The starting design is an 86-residue minibinder with three helices, set against an aminopeptidase P family protein from candidate-phyla bacteria.

Target sequence: MDCTGRVDAFAAKMGKYDLDLALLFDRDDIRYFTGFRLNRVVSSILAVSRDGDPTYIVAQLDLKRAKRDCWIEQVIPFPEDTPNYLAALTPLFRGTLRRIGVEKDTLTLAQMEYMMEIAGVGVEFVDVRALTAQLRIIKSEEEIACIRRAADVASRVMNKVRQEIRPGVREGELASWTSYLMVKEGAEGPSFEPFMMSGENAWLPQRVASQKVLQEGELVLLDMGAVCDGYCSDITRTFAVGEISQEQKRVFQIAWKAQQAAIGAVRPGVHAFEVDAAAREIVEAEGLGVYFPHLTGHGVGVSVHEAPILDKGVDTVLQPGMVVTVEPGVYLPGVGAARVEDMVLVTTSGCELLTNATRDLV

Starting binder: SRDRRRAEFAEAFRRLFRDDFRDYRRFRDSGDHGGDPPPPYELFQEFFRLFLRFFHDHFGDDPTFSEFLAFYSLFLELFQEYFREF

Here is the predicted structure of the unmutated complex.
Amino acid sequence: MDCTGRVDAFAAKMGKYDLDLALLFDRDDIRYFTGFRLNRVVSSILAVSRDGDPTYIVAQLDLKRAKRDCWIEQVIPFPEDTPNYLAALTPLFRGTLRRIGVEKDTLTLAQMEYMMEIAGVGVEFVDVRALTAQLRIIKSEEEIACIRRAADVASRVMNKVRQEIRPGVREGELASWTSYLMVKEGAEGPSFEPFMMSGENAWLPQRVASQKVLQEGELVLLDMGAVCDGYCSDITRTFAVGEISQEQKRVFQIAWKAQQAAIGAVRPGVHAFEVDAAAREIVEAEGLGVYFPHLTGHGVGVSVHEAPILDKGVDTVLQPGMVVTVEPGVYLPGVGAARVEDMVLVTTSGCELLTNATRDLV
Amino acid sequence: SRDRRRAEFAEAFRRLFRDDFRDYRRFRDSGDHGGDPPPPYELFQEFFRLFLRFFHDHFGDDPTFSEFLAFYSLFLELFQEYFREF
Repeated sequence: MDCTGRVDAFAAKMGKYDLDLALLFDRDDIRYFTGFRLNRVVSSILAVSRDGDPTYIVAQLDLKRAKRDCWIEQVIPFPEDTPNYLAALTPLFRGTLRRIGVEKDTLTLAQMEYMMEIAGVGVEFVDVRALTAQLRIIKSEEEIACIRRAADVASRVMNKVRQEIRPGVREGELASWTSYLMVKEGAEGPSFEPFMMSGENAWLPQRVASQKVLQEGELVLLDMGAVCDGYCSDITRTFAVGEISQEQKRVFQIAWKAQQAAIGAVRPGVHAFEVDAAAREIVEAEGLGVYFPHLTGHGVGVSVHEAPILDKGVDTVLQPGMVVTVEPGVYLPGVGAARVEDMVLVTTSGCELLTNATRDLV
Repeated sequence: SRDRRRAEFAEAFRRLFRDDFRDYRRFRDSGDHGGDPPPPYELFQEFFRLFLRFFHDHFGDDPTFSEFLAFYSLFLELFQEYFREF
């Protein structure tokens, strides 16, 4: 994917906000601008000057590969002679800098304090999260193609993992198998640690796969996604472990109906809160509103969770090229939980479903 | 035989894990990690990705779920052994 135009677009926004320099620390923003895959346990910094000239700052160990594979010509290492890698920023803070953009939600207080010290008096740090979000929220055709591949992988993996659902299997075993199948199907790996929530772990959501054994009569909720070419997918399905009660079937049917209503509301020109309302009203009409305690959906791109958010009071107007999840859930204590999640692309006339896995409870 | 190949696979993975742990220890001790040590869950995920790639590349075609779990258990044992405080 050609990422060179993305830095130019960001630099144009920097000018409107009178930024002299932007320093990007967020792993997903950096992946977006560089297209370069870096080990999750290692930090890097992307610096963009007012003129739109990027400098990519990496660890010594990553320098040769970054110089070979990253499109950015100026790639420099962290200093060898100090344990604080932020010392690499000192040359960039020279002269007349007055306004520096950073992703404030990514930095620790210690990192921010260090940067304030080396920048000196009179330098303002400005949050650029809204700027990077604006660039990422509308997907290009190339981005959509990556997301389709990630969605296709996740859909196939979902259908394969469900085949192993039976009494006696552990939640952690399903999660590890999911992660393996993502690799086998050609993904970089899972976009997040898979959620395998069964029985009590589903209606008292644990949001991890535990050592709990699946038991006859439970609902099990599988939440997974893949990464292809840096782009994520996200899909949830709920399945029965053997025979379940009529009350559990009702919980599933309500979540399913809510999800279909919300998908039916996705089109250009609607507000995010209207999509949320479509799902939430179905659940509320059944008297279960308090058991749907989360958003209806979120954007997907290089991050598994990004703008826009589909929730109460969110005024974002949906536009063609946005990719969102639609994932209402009902978590009824003592009975069961269900969530059905799909990704949709907002088109010029409505939406297109990107995920395709069985919705059958069994 | 398949049994011999699988024993050789397990031995090869033990060597790979040990070597990667040695490299991680050198990396951790060098200060060339770009900040604070990674959180324990990210460290587990990185070594788990090593296992997934190795299993995919070297196990053979179409493993069953049970076959995968046998080697996943090996990975868990090695991780616990080398990272005893996690």

Helices 2 and 3 cover a target helix bearing Ser176, Trp177, Tyr180 and Val183, using mainly the binder's Phe48, Leu52, Phe55, Phe65, Phe68 and Tyr72. Elsewhere, binder Pro38 and Glu46 rest on Val41 in a target loop, and Asp32 of binder helix 1 reaches target Gln60 and Leu61. Every structure, gain, loss and neutral effect here is estimated by computation, not measured. Substitutions always refer to the binder.

The first mutant is Leu52Ala, in helix 2, where leucine touches target Ser179, Tyr180 and Val183. Compared with the starting design, it produces tighter predicted binding. Alanine keeps only the Val183 contact, but binder Phe48 now reaches target Tyr180 and binder Tyr72 hydrogen-bonds to target Ser176, although a salt bridge to target Lys184 is lost. The smaller side chain may let the helices settle closer. This mutant becomes the current lead.

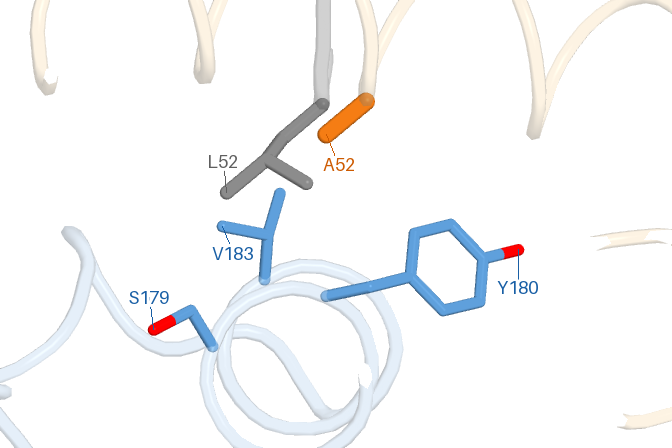
Leu52Ala beside target Ser179, Tyr180 and Val183, with the old side chain gray, the new one orange and target residues blue. Here and below, any dashes link polar atoms that lie close in one sampled model; the description keeps to bonds found in a majority of the models.

Glu46Gln+Ala52Pro changes two helix 2 residues: the glutamate hydrogen-bonds to target Asn39 and touches Val41, and the alanine meets target Val183. Introduced into the lead, the pair is a predicted setback for binding. No reliable bound arrangement emerges. Proline probably distorts the helix, though removing the charge could also matter.

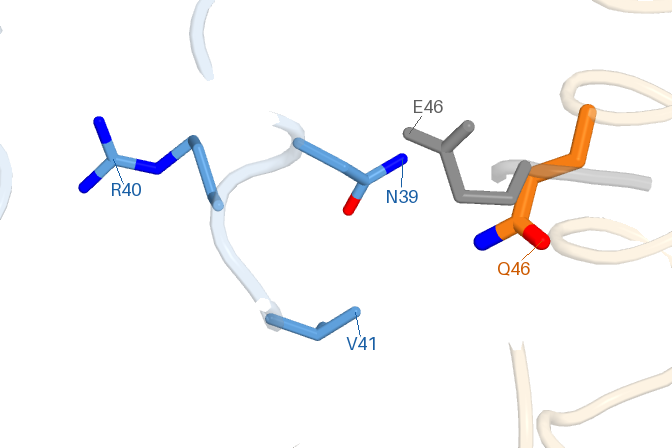
Glu46Gln beside target Asn39, Arg40 and Val41.

Phe27Tyr adds a hydroxyl to a helix 1 ring lying against target Val42 and Leu61. Modelled against the target, this mutant shows essentially no change in affinity. Tyrosine keeps the Val42 contact and loses Leu61, suggesting that either ring serves here. The lead is unchanged.

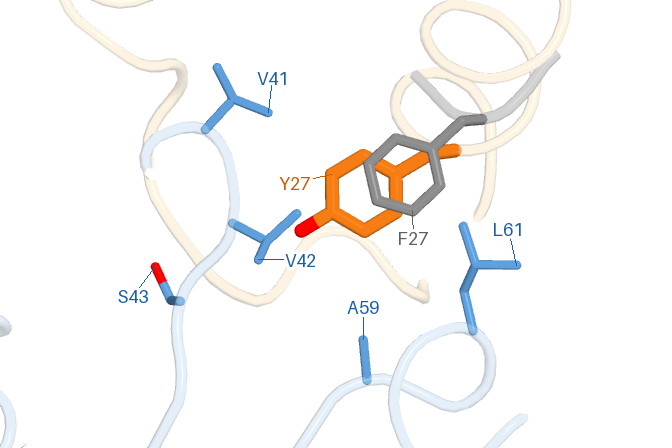
Phe27Tyr near target Val42, Ser43 and Leu61.

Asp32Asn+Phe68Thr replaces an aspartate that hydrogen-bonds to the backbone of target Gln60 and Leu61, and a helix 3 ring seated on target Ser176, Trp177 and Tyr180. The change seems to hurt predicted binding badly, and the mutant cannot be placed with confidence. Threonine is probably too small and polar to cover that aromatic surface, but the two effects cannot be separated.

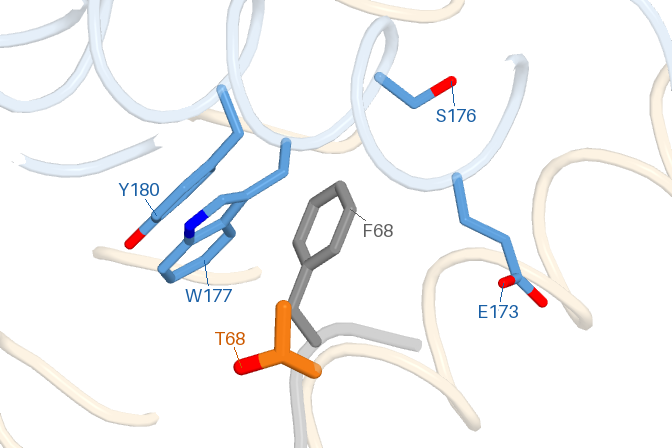
Phe68Thr, laid onto the earlier pose, beside target Ser176, Trp177 and Tyr180.

Phe27Tyr+Phe65Met revisits the ring on target Val42 and Leu61 and also alters a helix 3 residue touching target Glu164, Val169, Glu173, Leu174 and Trp177. According to the prediction, this mutant probably binds more strongly. Tyrosine again keeps Val42, while methionine retains Glu164, Val169 and Trp177. Since Phe27Tyr alone is neutral, methionine appears to make the difference, perhaps because a flexible chain fits this site more easily than a rigid ring. Both substitutions are carried forward.

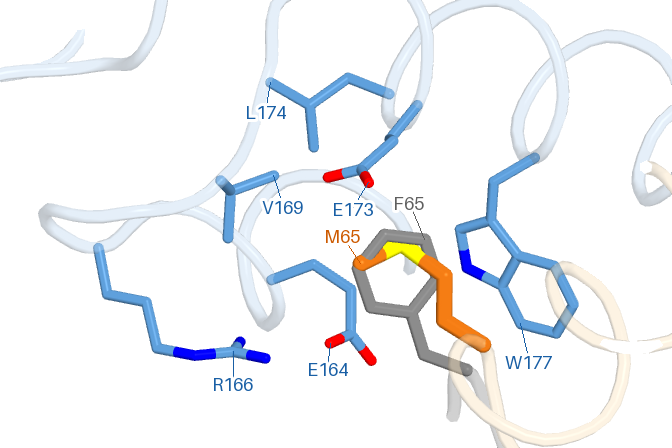
Phe65Met among target Glu164, Val169, Glu173 and Trp177.

In His33Lys+Tyr72Trp, the original helix 1 histidine grazes target Pro83 and Tyr85, and the helix 3 tyrosine rests on target Ser176. The mutant is predicted to be strongly affinity-lowering. With no dependable model of the complex, the cause is uncertain: tryptophan may be too bulky, or the new charge may be poorly placed.

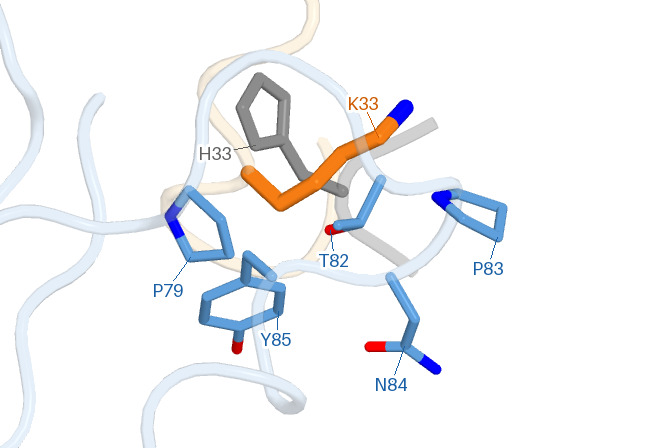
His33Lys, laid onto the earlier pose, near target Pro83, Asn84 and Tyr85.

Glu42Thr+Pro63Leu alters a helix 2 glutamate salt-bridged to target Arg40 and a loop proline lying on target Tyr180. Relative to the current lead, it produces much looser computed binding. Both new residues touch the same partners, but the salt bridge is gone, as is a backbone hydrogen bond from binder Asp61 to target Lys184. Lost charge pairing and a more flexible loop are both plausible causes.

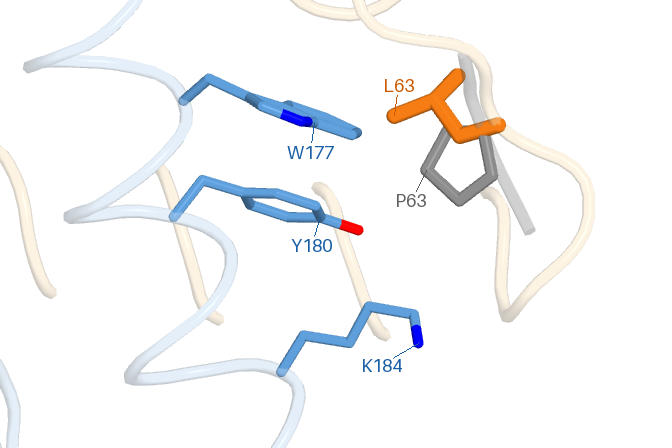
Pro63Leu beside target Trp177, Tyr180 and Lys184.

Asp32Ser+Gly60Leu involves two peripheral residues: in the current lead the aspartate only brushes target Tyr85, and the loop glycine skims target Lys184. The pair is a neutral change for predicted binding. Serine lightly touches target Ala59 and Phe78, and leucine finds no lasting partner. Target Lys184 trades its hydrogen bond with binder Asp61 for a salt bridge with binder Asp62, so gains and losses may cancel. Neither substitution is kept.

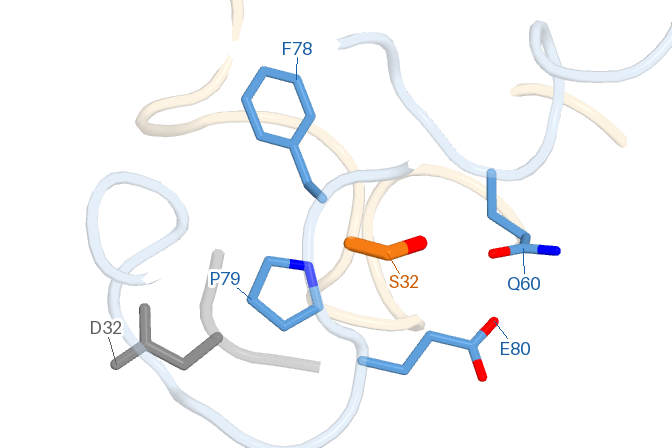
Asp32Ser near target Gln60, Phe78 and Glu80, with the old binder laid onto the new pose.

Gly31Gln+Gly34Trp adds side chains at the end of helix 1, where the first glycine has no consistent contact and the second just reaches target Tyr85. Assessed against the target, the mutant shows a gain in predicted affinity. Glutamine lies against Tyr85, while tryptophan hydrogen-bonds to target Asn84 and covers target Ala110, Gln111 and Tyr114. Burying this additional surface probably explains the gain, though neither substitution is tested alone. Both join the lead.

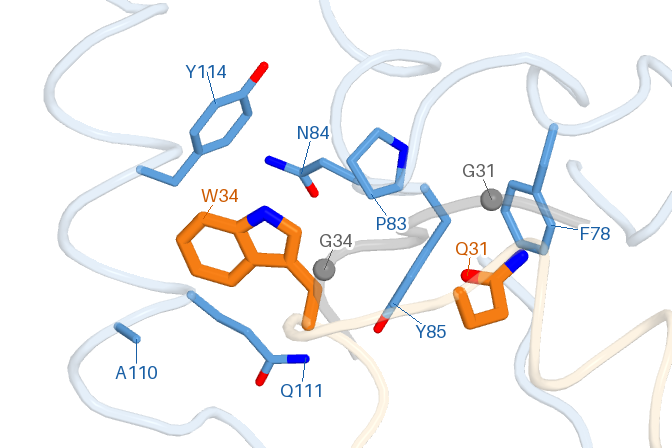
Gly31Gln+Gly34Trp with target Asn84, Tyr85, Ala110, Gln111 and Tyr114.

Arg49Leu replaces a helix 2 arginine that hydrogen-bonds to the backbone of target Glu188 and sits close to target Arg37. The change seems to help predicted binding. Leucine makes only glancing contacts, including with target Arg37, Val183 and Pro190, and binder Trp34 now reaches target Leu86. Relief of repulsion between positive charges likely outweighs the lost hydrogen bond. This mutant is the new lead.

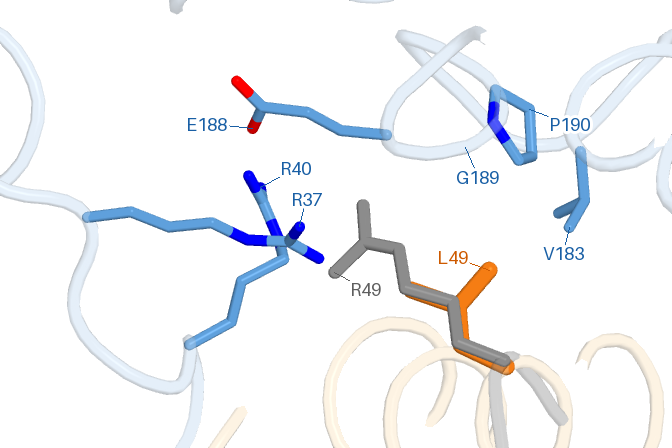
Arg49Leu near target Arg37, Glu188 and Pro190.

Phe55Leu shrinks a helix 2 side chain resting on target Tyr180. In the model, this mutant probably binds less strongly. Leucine still touches Tyr180, but may match its ring less well than phenylalanine does. Distant contacts also shift, with binder Tyr41 leaving target Phe192, so the cause need not be purely local. Phenylalanine stays.

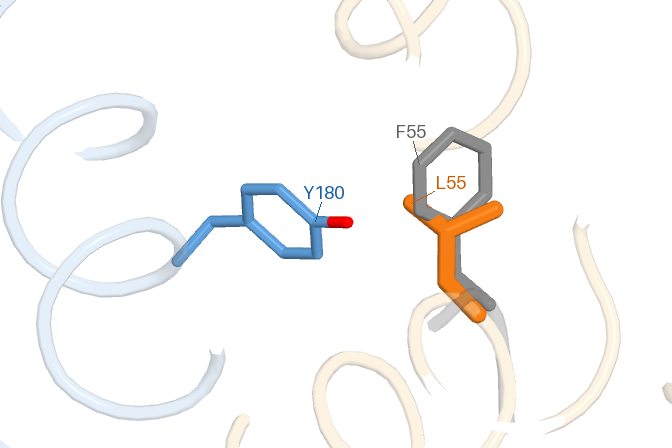
Phe55Leu beside target Tyr180.

Phe68Arg+Tyr72Gly exchanges two helix 3 rings, the first on target Ser176, Trp177 and Tyr180, the second on Ser176. The prediction classes this mutant as sharply affinity-lowering, and it yields no trustworthy bound structure. A charge on a largely nonpolar surface, lost packing and a helix-weakening glycine could all contribute.

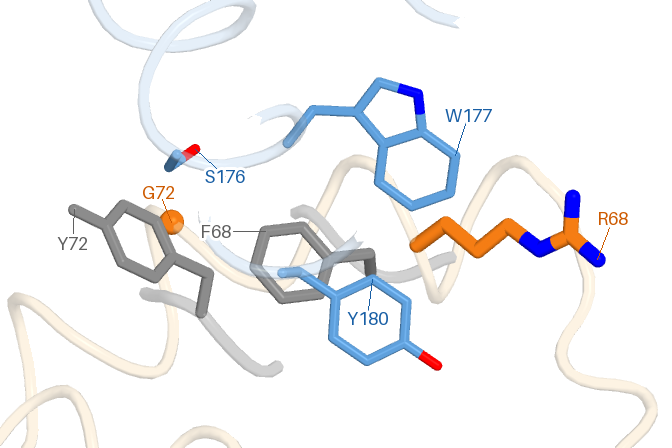
Phe68Arg+Tyr72Gly, laid onto the earlier pose, beside target Ser176, Trp177 and Tyr180.

Asp29Arg+Leu43Val reverses a helix 1 charge that has no regular target partner and shortens a helix 2 residue touching target Val41. Compared with the current lead, it produces tighter modelled binding. Arginine only grazes target Pro83, and valine stays on Val41. Binder Tyr27, however, switches its hydrogen bond from the backbone of target Ser43 to target Asp62, and adds contacts with target Asn39 and Leu61. The benefit may therefore be an indirect reseating of helix 1. Both substitutions are kept.

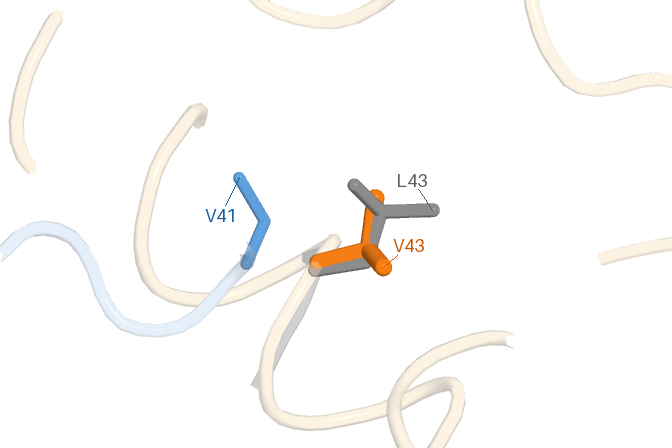
Leu43Val beside target Val41.

In Asp32Gly+Gly60Pro, the outgoing aspartate now shares a backbone hydrogen bond with target Pro83, while the loop glycine has no stable contact. Introduced into the lead, the pair is expected to be neutral for binding. The new glycine skims target Pro83 and Asn84, and proline stays clear. Binder Ser30 loses its backbone bonds to the target while binder Arg26 gains contact with target Glu80; these shifts do not readily explain the even result. The lead stands.

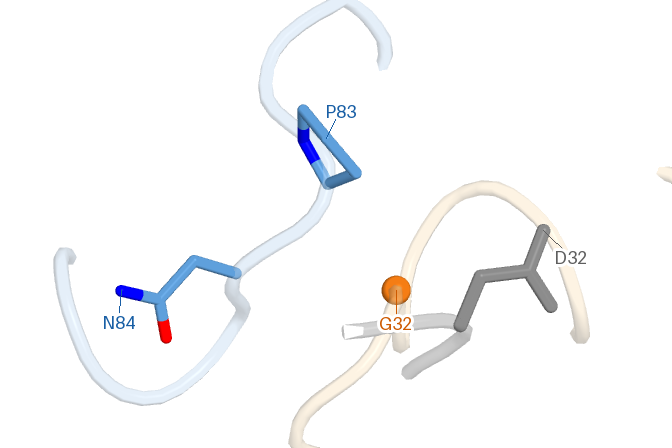
Asp32Gly beside target Pro83 and Asn84.

Phe54Thr+Pro63Ile changes a helix 2 ring with no persistent target contact and the loop proline on target Tyr180. Modelled against the target, the mutant shows about the same affinity and is not adopted. Threonine remains off the interface, and isoleucine just brushes target Trp177. Binder His56 gains contact with Tyr180, perhaps compensating for the proline.

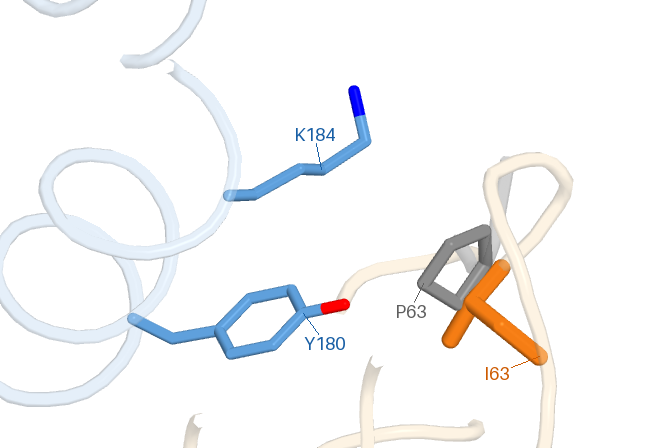
Pro63Ile near target Tyr180 and Lys184.

Arg4Glu+Pro63Ile pairs the same replacement of the proline on target Tyr180 with a charge reversal in helix 1, away from the interface. The change seems to do little to predicted binding, and the lead is retained. Glutamate finds no partner, isoleucine again brushes target Trp177, and binder His56 again meets Tyr180. This repeated tolerance hints that Glu42Thr drives the loss in Glu42Thr+Pro63Leu, although leucine and isoleucine need not behave alike.

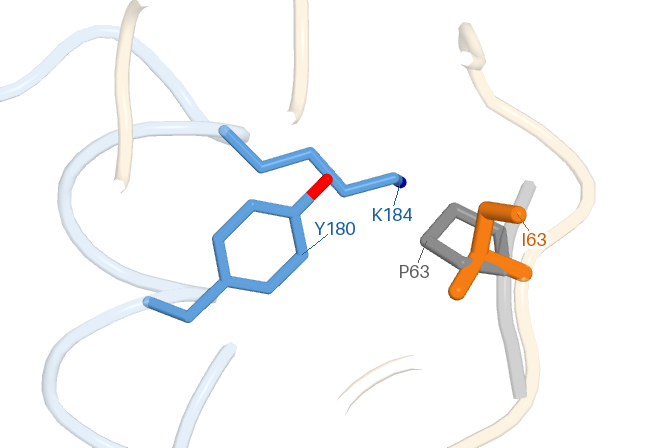
Pro63Ile with target Tyr180 and Lys184 alongside.

The best design overall carries Phe27Tyr+Asp29Arg+Gly31Gln+Gly34Trp+Leu43Val+Arg49Leu+Ala52 in place of leucine, together with Phe65Met. It is predicted to bind far better than the starting design, with a confidently modelled interface.

Final binder: SRDRRRAEFAEAFRRLFRDDFRDYRRYRRSQDHWGDPPPPYEVFQEFFLLFARFFHDHFGDDPTMSEFLAFYSLFLELFQEYFREF

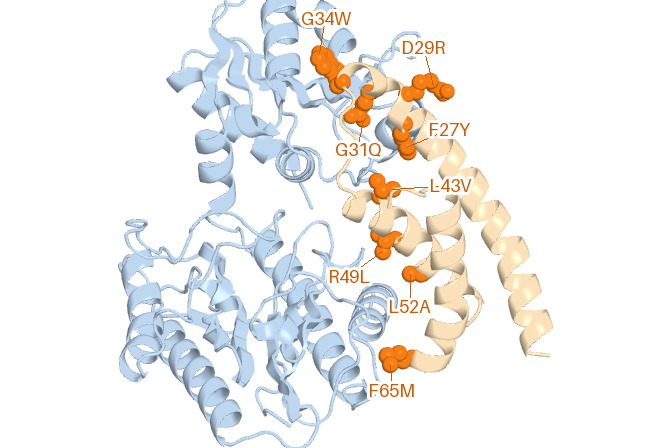
The whole final complex, with the target pale blue, the binder pale orange and side chains that differ from the start as orange spheres.

The predictions favor a binder that engages three areas of this target. On the target helix carrying Trp177 and Tyr180, they favor binder rings at Phe48, Phe55, Phe68 and Tyr72, with a small alanine at 52 and a flexible methionine at 65. The preference for Phe55 is tested alone, whereas Phe68 and Tyr72 are supported by double mutants and Phe48 only by its contacts.

Around target Arg37, Arg40 and Val41, the favored binder keeps glutamates at 42 and 46, with valine at 43 and uncharged leucine at 49, while its Tyr27 reaches toward target Asp62. Near target Asn84, Tyr85 and Tyr114, it offers a polar glutamine at 31 together with a large tryptophan at 34. Binder positions 4, 54 and 60 appear tolerant of the substitutions tried.

The predictions argue against a positive charge at binder position 49 and, on the less direct evidence of paired substitutions, against proline within helix 2, giving up the salt bridge to target Arg40, or putting polar or charged residues in place of the binder's Phe68.